# Reshaping an antibody interface with an Mrr domain protein

The starting design is an antibody Fv modelled against a restriction endonuclease type IV Mrr domain-containing protein. All structures and binding outcomes here are computed, not measured.

Target: MTDETNSFQRIGSESNSKVGKNFELNAQKFFKSIGIHLALNLKVPVGVTSEKKDHAFDLGNEQEKIIVECKSHKWTTGGNVPSAKLTVWNEAMYYFLVAPDNFRKIMFVLKDTNEKTTETLAEYYFRRYSHLIPSNVEFWEYNESLDYAQRIR

Starting design: VH: QVQLVQSGAEVKKPGASVKVSCKASGYSFTGYLIHWVRQAPGQRLEWMGWIFLGNGTTRYSQKFQDRVTITRDTSTTTAYMELSSLRSEDTAVYYCALNSIFEVDFSPLIWGQGTMVTVSS VL: DIVMTQSPDSLAVSLGERATINCKSSQSLYRPYILKVLLAWYQQKPGQPPNLLIYWASKRASGVPDRFSGSGSGTDFTLTISSLQAEDVAVYYCHQSLDDPITFGGGTKVEIK

Predicted structure:
Amino acid sequence: MTDETNSFQRIGSESNSKVGKNFELNAQKFFKSIGIHLALNLKVPVGVTSEKKDHAFDLGNEQEKIIVECKSHKWTTGGNVPSAKLTVWNEAMYYFLVAPDNFRKIMFVLKDTNEKTTETLAEYYFRRYSHLIPSNVEFWEYNESLDYAQRIR
Amino acid sequence: QVQLVQSGAEVKKPGASVKVSCKASGYSFTGYLIHWVRQAPGQRLEWMGWIFLGNGTTRYSQKFQDRVTITRDTSTTTAYMELSSLRSEDTAVYYCALNSIFEVDFSPLIWGQGTMVTVSS
Amino acid sequence: DIVMTQSPDSLAVSLGERATINCKSSQSLYRPYILKVLLAWYQQKPGQPPNLLIYWASKRASGVPDRFSGSGSGTDFTLTISSLQAEDVAVYYCHQSLDDPITFGGGTKVEIK
């Protein structure tokens, strides 16, 4: 069942894989609303040598040369850094780095504000890991309650 | 350059409704937020709400949420603000103002020329 | 909501003298990941929409005379008109675009003494 409301509050307990799939669909819908048409699970050959292997980006458009990684991670319940989750963001940065340069590269992340510091998870990632972010990767921050996103990098 | 052109002045009686239009010129209409802000004579600027032009999602000021409706028509690149149950206190200049979701620097607003709405019995 | 408080409500200044307008926000307007303060100053003359003077707290908009300057960081901001001219008679507003809803100060009316 897909959630079609503008409120994306989770109903009961959902698995991490179902939450991630719903977020990819929300990203796809959002980009369509601004004229960017993306397919799920776009495979692109990547690699640091002449030997390339396919990597499946969460969304993409082969004709328009767009690839998107989606991350719906939040701060931990206590407002602490989700360090293990952010290594997944670093992994995405590496795949963007080794993907062809002619692709537009978009990191689409959930806006999640730390209740104590008022810093969003994406803002923390920039402060801590900016040296790992390729210069040609855009970041978009999605407001789940309002069903829209804003480019932040 | 995006420009905003608003509909002309309106004179209304108490209890009526008014609908002000705001036409955006330029490409990429769906990538904007349009804000509505009013200014009664001698008073400060007062934010009423906004609409995301991509999907029509809105947010309203608590003061106006029961009387204001903000809409858009992507085919005519136009946003609308409708205020119902007008009172004499609603006499004001109504502005639309815009910012882009594509700009990381959160540029200052681009303003329409304003629409005077006069409510008199 | 971020509350913007301007002072004074009105200000009378002799031609050629300095005008100073203050604005205080209820929380910091600094956005770390772009290294900017999301505070703007607008000038509004009768019958006109607001015109941008200053953005990022201190950056003059294109075409704005050098006599206009902005300063401040965090929560406390100042607009200064170093030598008031007759055409500077207007109402001045501070404005934050850090968070939704966007909010404005109450305005400061500047007049010739």
């Amino acid at each position: 069942m897909t959630d079609e409301t503008n409120s994306f509050q989770r109903i009961g307990s959902e698995s991490n894989s179902k939450v991630g799939k719903n977020f990819e669909l929300n990203a796809q819908k959002f980009f369509k609303s601004i004229g960017i048409h993306l397919a799920l699970n776009l495979k692109v050959p990547v690699g640091v040598t002449s030997e390339k292997k396919d990597h499946a980006f969460d969304l993409g458009n082969e004709q328009e040369k767009i690839i998107v990684e989606c991350k719906s991670h939040k701060w931990t319940t206590g407002g602490n850094v989700p360090s293990a989750k952010l290594t997944v963001w670093n992994e995405a940065m590496y795949y963007f780095l080794v993907a062809p340069d002619n692709f537009r590269k978009i990191m689409f992340v959930l806006k999640d504000t730390n209740e104590k510091t008022t810093e969003t998870l994406a803002e923390y990632y920039f402060r801590r890991y900016s040296h790992l972010i390729p210069s040609n990767v855009e970041f978009w921050e999605y407001n789940e309650s309002l069903d829209y996103a804003q480019r932040i990098r | 350059q995006v420009q905003l052109v608003q509909s002309g002045a309106e004179v209304k009686k108490p209890g009526a409704s008014v609908k002000v239009s705001c036409k955006a010129s330029g490409y990429s209409f769906t990538g904007y937020l349009i804000h509505w802000v009013r200014q009664a004579p001698g008073q400060r600027l007062e934010w009423m709400g906004w609409i995301f032009l991509g999907n029509g999602t809105t947010r309203y000021s608590q003061k106006f949420q029961d009387r204001v409706t903000i809409t858009r028509d992507t085919s005519t690149t136009t946003a609308y603000m409708e205020l119902s149950s007008l009172r004499s206190e609603d006499t004001a200049v109504y502005y639309c103002a815009l910012n882009s979701i594509f700009e990381v620097d959160f540029s200052p607003l681009i303003w329409g020329q304003g629409t005077m709405v006069t409510v008199s019995s | 909501d971020i509350v913007m408080t301007q002072s004074p409500d009105s200000l009378a200044v002799s031609l050629g003298e300095r005008a100073t307008i203050n604005c205080k926000s209820s929380q910091s307007l600094y956005r770390p990941y772009i290294l900017k303060v999301l505070l703007a100053w607008y000038q509004q003359k009768p019958g006109q929409p607001p015109n941008l003077l200053i953005y990022w707290a201190s950056k003059r908009a294109s075409g704005v005379p050098d006599r206009f300057s902005g300063s401040g960081s965090g929560t406390d901001f100042t607009l200064t008109i170093s030598s008031l001219q007759a055409e500077d008679v207007a109402v001045y507003y501070c404005h934050q675009s850090l968070d939704d809803p966007i909010t404005f100060g109450g305005g400061t009316k500047v007049e010739i003494k």

Numbering runs sequentially along each chain. Heavy-chain I101 and F102, in CDR-H3, rest against target I34 and W140, while the I101 backbone hydrogen-bonds to target strand residues Q150 and R151. Heavy-chain L33, W50 and F52 gather around target Y148, and light-chain Y33 covers target E123, F126 and I152.

## Candidate 1

Heavy-chain L33P, W50I and G54S join light-chain Y33R, replacing two partners of target Y148, a glycine near target S33 and the tyrosine on target F126.

Binding is expected to fall sharply relative to the start. No reliable pose emerges; lost aromatic packing or a proline-distorted loop could be responsible.

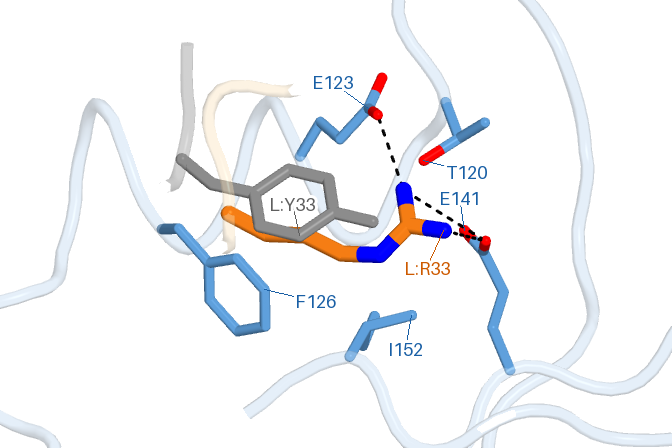
Light-chain Y33R near target E123, F126 and I152, with the old side chain gray, the new orange and target residues blue. Here and below, any dashes link polar atoms that lie close in one sampled model; only those that persist from model to model count as bonds in the text.

## Candidate 2

Heavy-chain F52Y and F102Y add hydroxyls to rings touching target I34. Heavy-chain N55S and S100R change hydrogen-bond partners of target D147 and Q150.

The predicted direction for binding is steeply downward. The antibody cannot be placed confidently, perhaps because hydroxyls are costly to bury against hydrophobic residues.

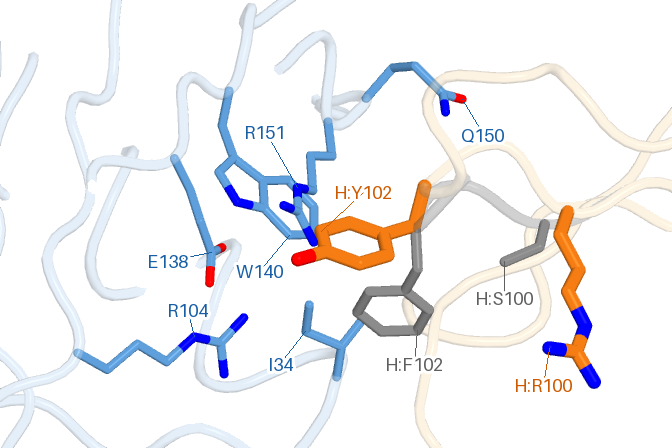
Heavy-chain F102Y and S100R, overlaid on the earlier pose, near target W140 and Q150.

## Candidate 3

Heavy-chain T30L, G54D, I101V and F106M alter residues facing target S33, I34, W140 and Q150.

This candidate is predicted to bind far more weakly than the starting design. Without a trustworthy pose, the cause stays open.

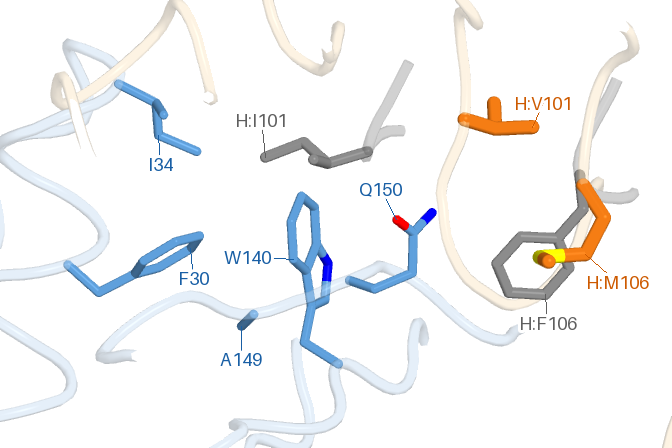
Heavy-chain I101V and F106M, overlaid on the earlier pose, near target W140 and Q150.

## Candidate 4

Heavy-chain S100D changes a residue whose backbone bonds to target Q150. Light-chain Y33A removes the ring on target F126, and light-chain I34V shortens a residue grazing target I152.

The modelled interaction benefits, and this becomes the working design. Light-chain A33 still touches target F126 and I152, and its backbone bonds to target E123. Light-chain Q27, R31, P32 and V34 gain packing on target T118, I152, E123 and R153, respectively, although heavy-chain D100 loses the hydrogen bond. Removing the bulky ring may let CDR-L1 settle closer.

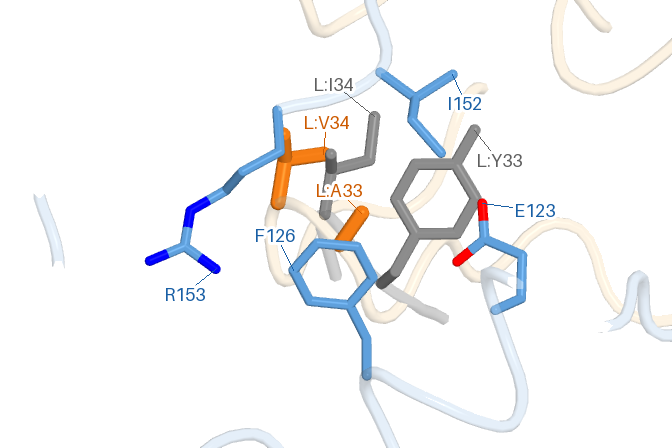
Light-chain Y33A and I34V near target E123, F126, I152 and R153.

## Candidate 5

Heavy-chain F102L replaces the ring on target I34 and W140, and light-chain A33R enlarges the residue bonded to target E123. Heavy-chain T58G and F106W change positions with little contact.

Against the working design, this likely loses heavily. Heavy-chain L102 keeps only target W140, and light-chain R33 bonds to target I152 instead of E123. Thinner coverage of target I34 and a crowded CDR-L1 may both contribute.

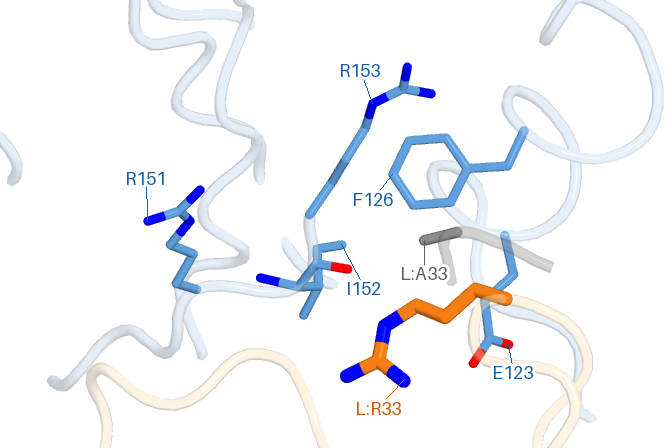
Light-chain A33R near target E123, F126 and I152.

## Candidate 6

Heavy-chain T30D and T58P alter marginal contacts, while light-chain R31D reverses a charge paired with target E123.

Binding is expected to drop far below that of the working design. No dependable pose results; plausibly, the new light-chain aspartate repels target E123.

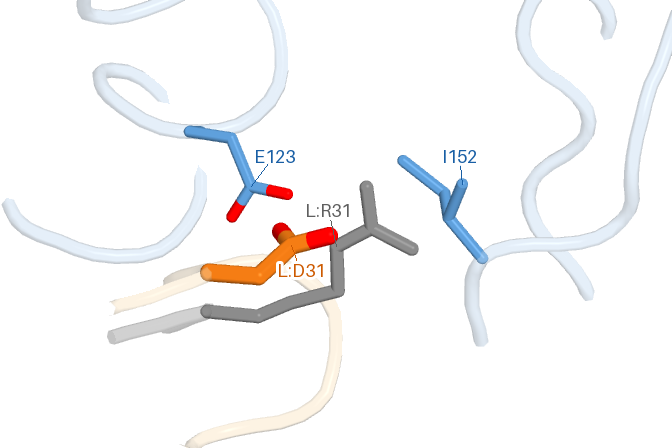
Light-chain R31D, overlaid on the earlier pose, near target E123 and I152.

## Candidate 7

Heavy-chain F102N and E103L change the ring on target W140 and its lightly engaged neighbour. Light-chain P32Y and A33V enlarge residues beside target E123.

The forecast for binding points downward. The pose shifts: heavy-chain N102 bonds to target Y148, which heavy-chain L33 and W50 release, and light-chain Y32 keeps only target R127. Polar asparagine probably cannot anchor the hydrophobic patch.

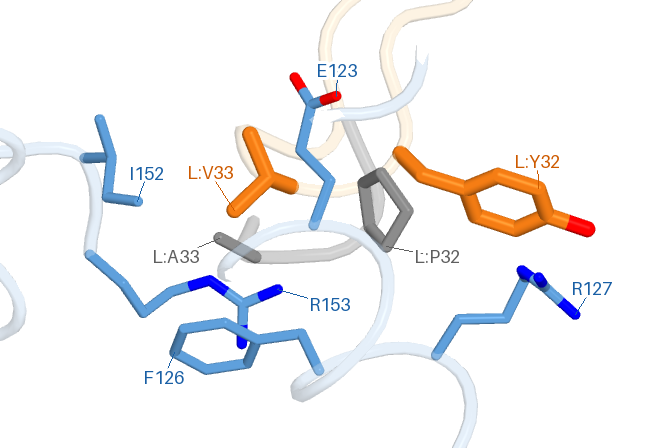
Light-chain A33V and P32Y near target E123, F126 and R127.

## Candidate 8

Heavy-chain L33Y, N55Q and F102Y enlarge residues contacting target Y148, D147 and W140, respectively.

Compared with the working design, the candidate is modelled as binding much more weakly. Its placement is uncertain, but these sites may lack room for larger groups.

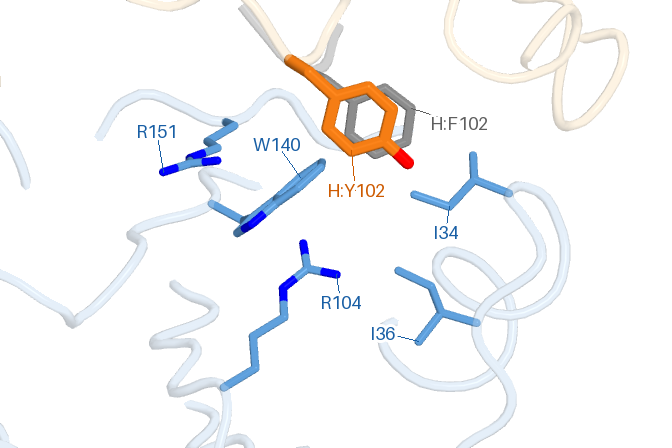
Heavy-chain F102Y near target I34, I36 and W140.

## Candidate 9

Heavy-chain T30P and L33I sit by target I34 and Y148. Light-chain P32G removes a ring lying against target E123 and R127.

The predicted interaction suffers. Both new heavy-chain residues make packing contacts, but light-chain G32 only brushes target E123, and light-chain Q27 and R31 lose packing. Glycine may loosen the loop more than a new salt bridge to target E141 can offset.

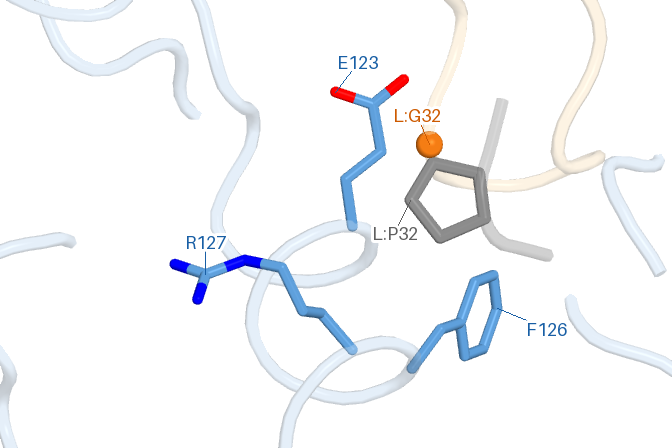
Light-chain P32G near target E123, F126 and R127.

## Candidate 10

Heavy-chain F52L replaces a ring touching target F30, I34 and Y148, and heavy-chain T57A removes a hydrogen bond to target L146. Light-chain V34I restores isoleucine beside target R153, while light-chain L35R changes a residue without steady contact.

This candidate likely wins on binding and becomes the working design. Heavy-chain L52 keeps only target F30, and light-chain R35 stays unengaged. However, heavy-chain T30 now packs against and bonds to target I34, and light-chain A33 reaches target R153. Smaller CDR-H2 residues may allow better seating elsewhere.

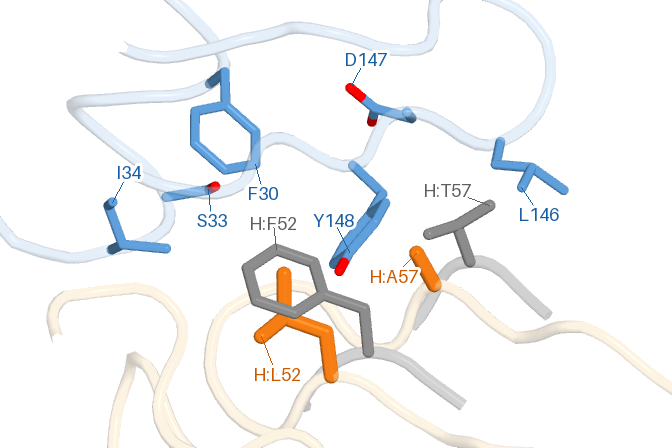
Heavy-chain F52L and T57A near target F30, L146 and Y148.

## Candidate 11

Heavy-chain L52A and R59P alter contacts with target F30 and L146. Heavy-chain I101V trims a residue touching target I34, W140, Y148 and Q150.

Binding is expected to decrease greatly. Heavy-chain A52 leaves target F30, while heavy-chain V101 retains only target Y148 and loses its backbone hydrogen bonds. Together, the mutations appear to unseat CDR-H3.

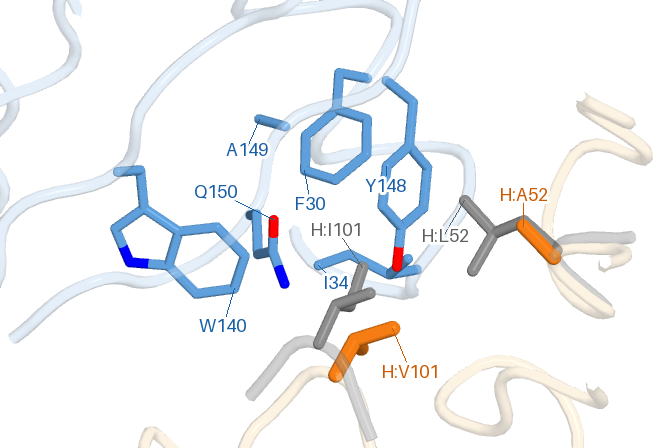
Heavy-chain I101V and L52A near target F30, W140 and Y148.

## Candidate 12

Heavy-chain D100S, I101V and V104T lie along target Q150 to R153. Light-chain A33S adds a hydroxyl beside target E123.

Predicted binding shows essentially no movement, so the working design stays. Heavy-chain V101 keeps its backbone bonds, heavy-chain T104 packs as valine did, and light-chain S33 adds hydrogen bonds. These gains may balance lost packing on target I34 and Y148.

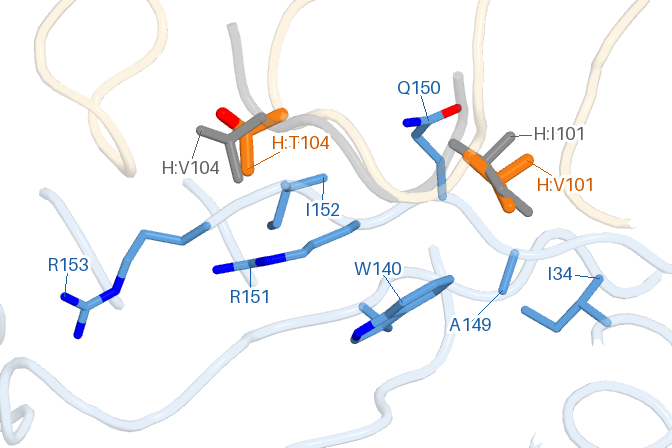
Heavy-chain I101V and V104T near target W140, Q150 and R151.

## Candidate 13

Heavy-chain G54N adds a side chain near target S33 and I34. Light-chain R31Y and A33V change partners of target E123 and I152.

The candidate is predicted to bind much less tightly than the working design. No convincing pose forms, and tyrosine's inability to make the salt bridge is one possible reason.

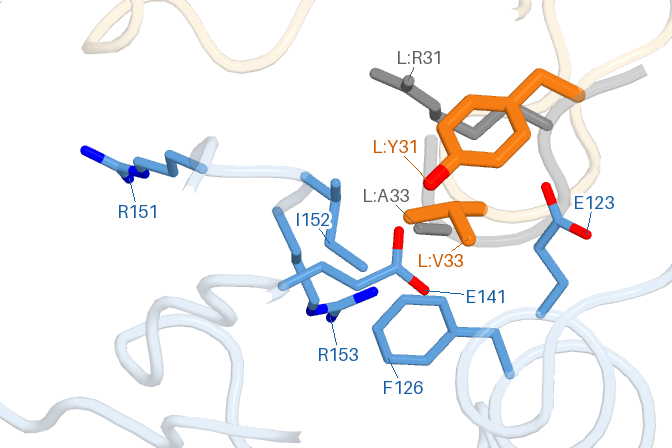
Light-chain A33V and R31Y near target E123, F126 and I152.

## Candidate 14

Heavy-chain G54S with light-chain R31Y and A33S revisits the same contacts, using serine at two positions.

The computed interaction suffers badly, again without a reliable pose. Since candidate 12 tolerates light-chain A33S, suspicion falls on losing the arginine or the glycine, whose flexibility CDR-H2 may need.

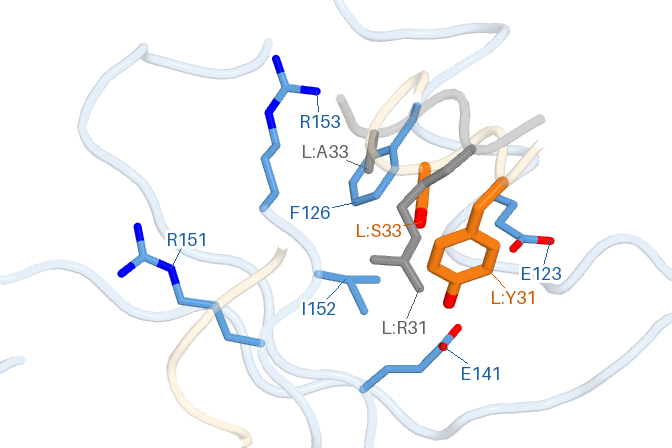
Light-chain A33S and R31Y near target E123, F126 and I152.

## Candidate 15

Heavy-chain I101V and light-chain A33S return, beside target W140 and E123. They accompany light-chain R35Q, at an unengaged position, and light-chain D100E, at one grazing target K111 and L146.

The combination likely loses by a wide margin. Heavy-chain V101 keeps its backbone bonds, but CDR-L1 loses contacts with target E123, R127 and R153. Light-chain Q35 and E100 make little or no contact, leaving that retreat unexplained.

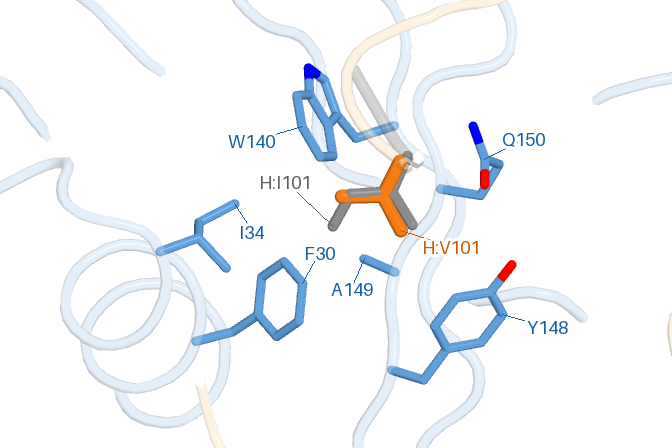
Heavy-chain I101V near target W140, Y148 and Q150.

## Candidate 16

Heavy-chain F106W enlarges the ring on target Q150. Light-chain Q27L and R31N replace a hydrogen-bond partner of target T118 and the salt-bridge partner of target E123.

Binding is expected to decrease. Heavy-chain W106 and light-chain L27 preserve packing, but both polar links vanish, as does the bond from light-chain A33 to target E123. Packing alone seems insufficient here.

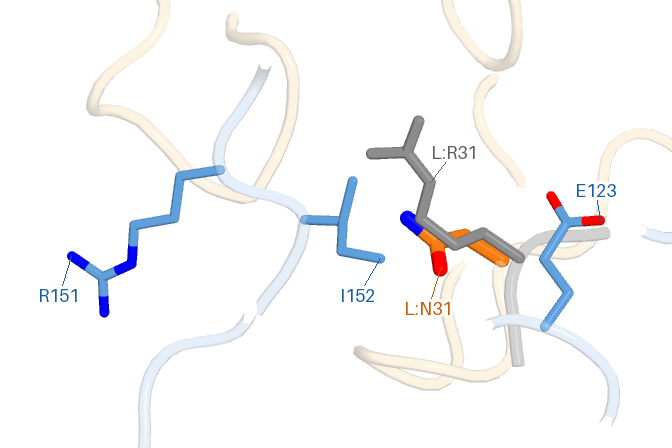
Light-chain R31N near target E123, R151 and I152.

## What the target wants

Candidate 10 is the best design, with predicted binding far better than the start's. It carries heavy-chain F52L, T57A and S100D plus light-chain Y33A and L35R. Mutations always come in groups here, so none earns individual credit.

Final design: VH: QVQLVQSGAEVKKPGASVKVSCKASGYSFTGYLIHWVRQAPGQRLEWMGWILLGNGATRYSQKFQDRVTITRDTSTTTAYMELSSLRSEDTAVYYCALNDIFEVDFSPLIWGQGTMVTVSS VL: DIVMTQSPDSLAVSLGERATINCKSSQSLYRPAIRKVLLAWYQQKPGQPPNLLIYWASKRASGVPDRFSGSGSGTDFTLTISSLQAEDVAVYYCHQSLDDPITFGGGTKVEIK

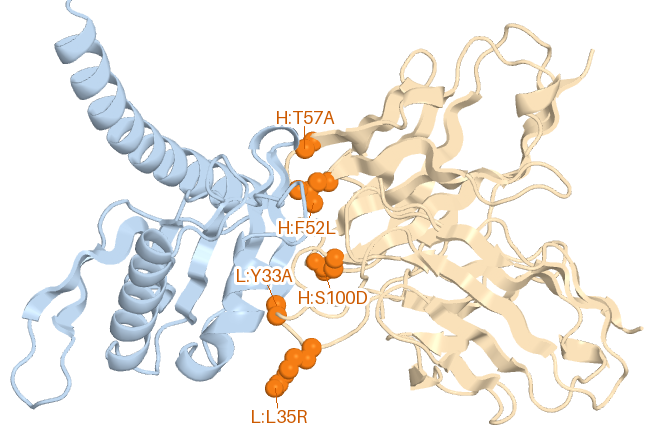
The final complex, with the target pale blue, the antibody pale orange and side chains that differ from the start as orange spheres.

The predictions favor hydrophobic heavy-chain I101 and F102 against target I34 and W140, with CDR-H3 backbone bonds to target Q150 and R151. They also favor heavy-chain L33 and W50 on target Y148, and leucine at heavy-chain 52 on target F30.

In the light chain, they favor positive R31 against target E123, rigid P32 against that helix, a small residue at 33 and polar Q27 beside target T118.

Combinations that replace heavy-chain G54 or F102, remove the charge of light-chain R31, or put bulk back at light-chain 33 are consistently predicted to weaken binding.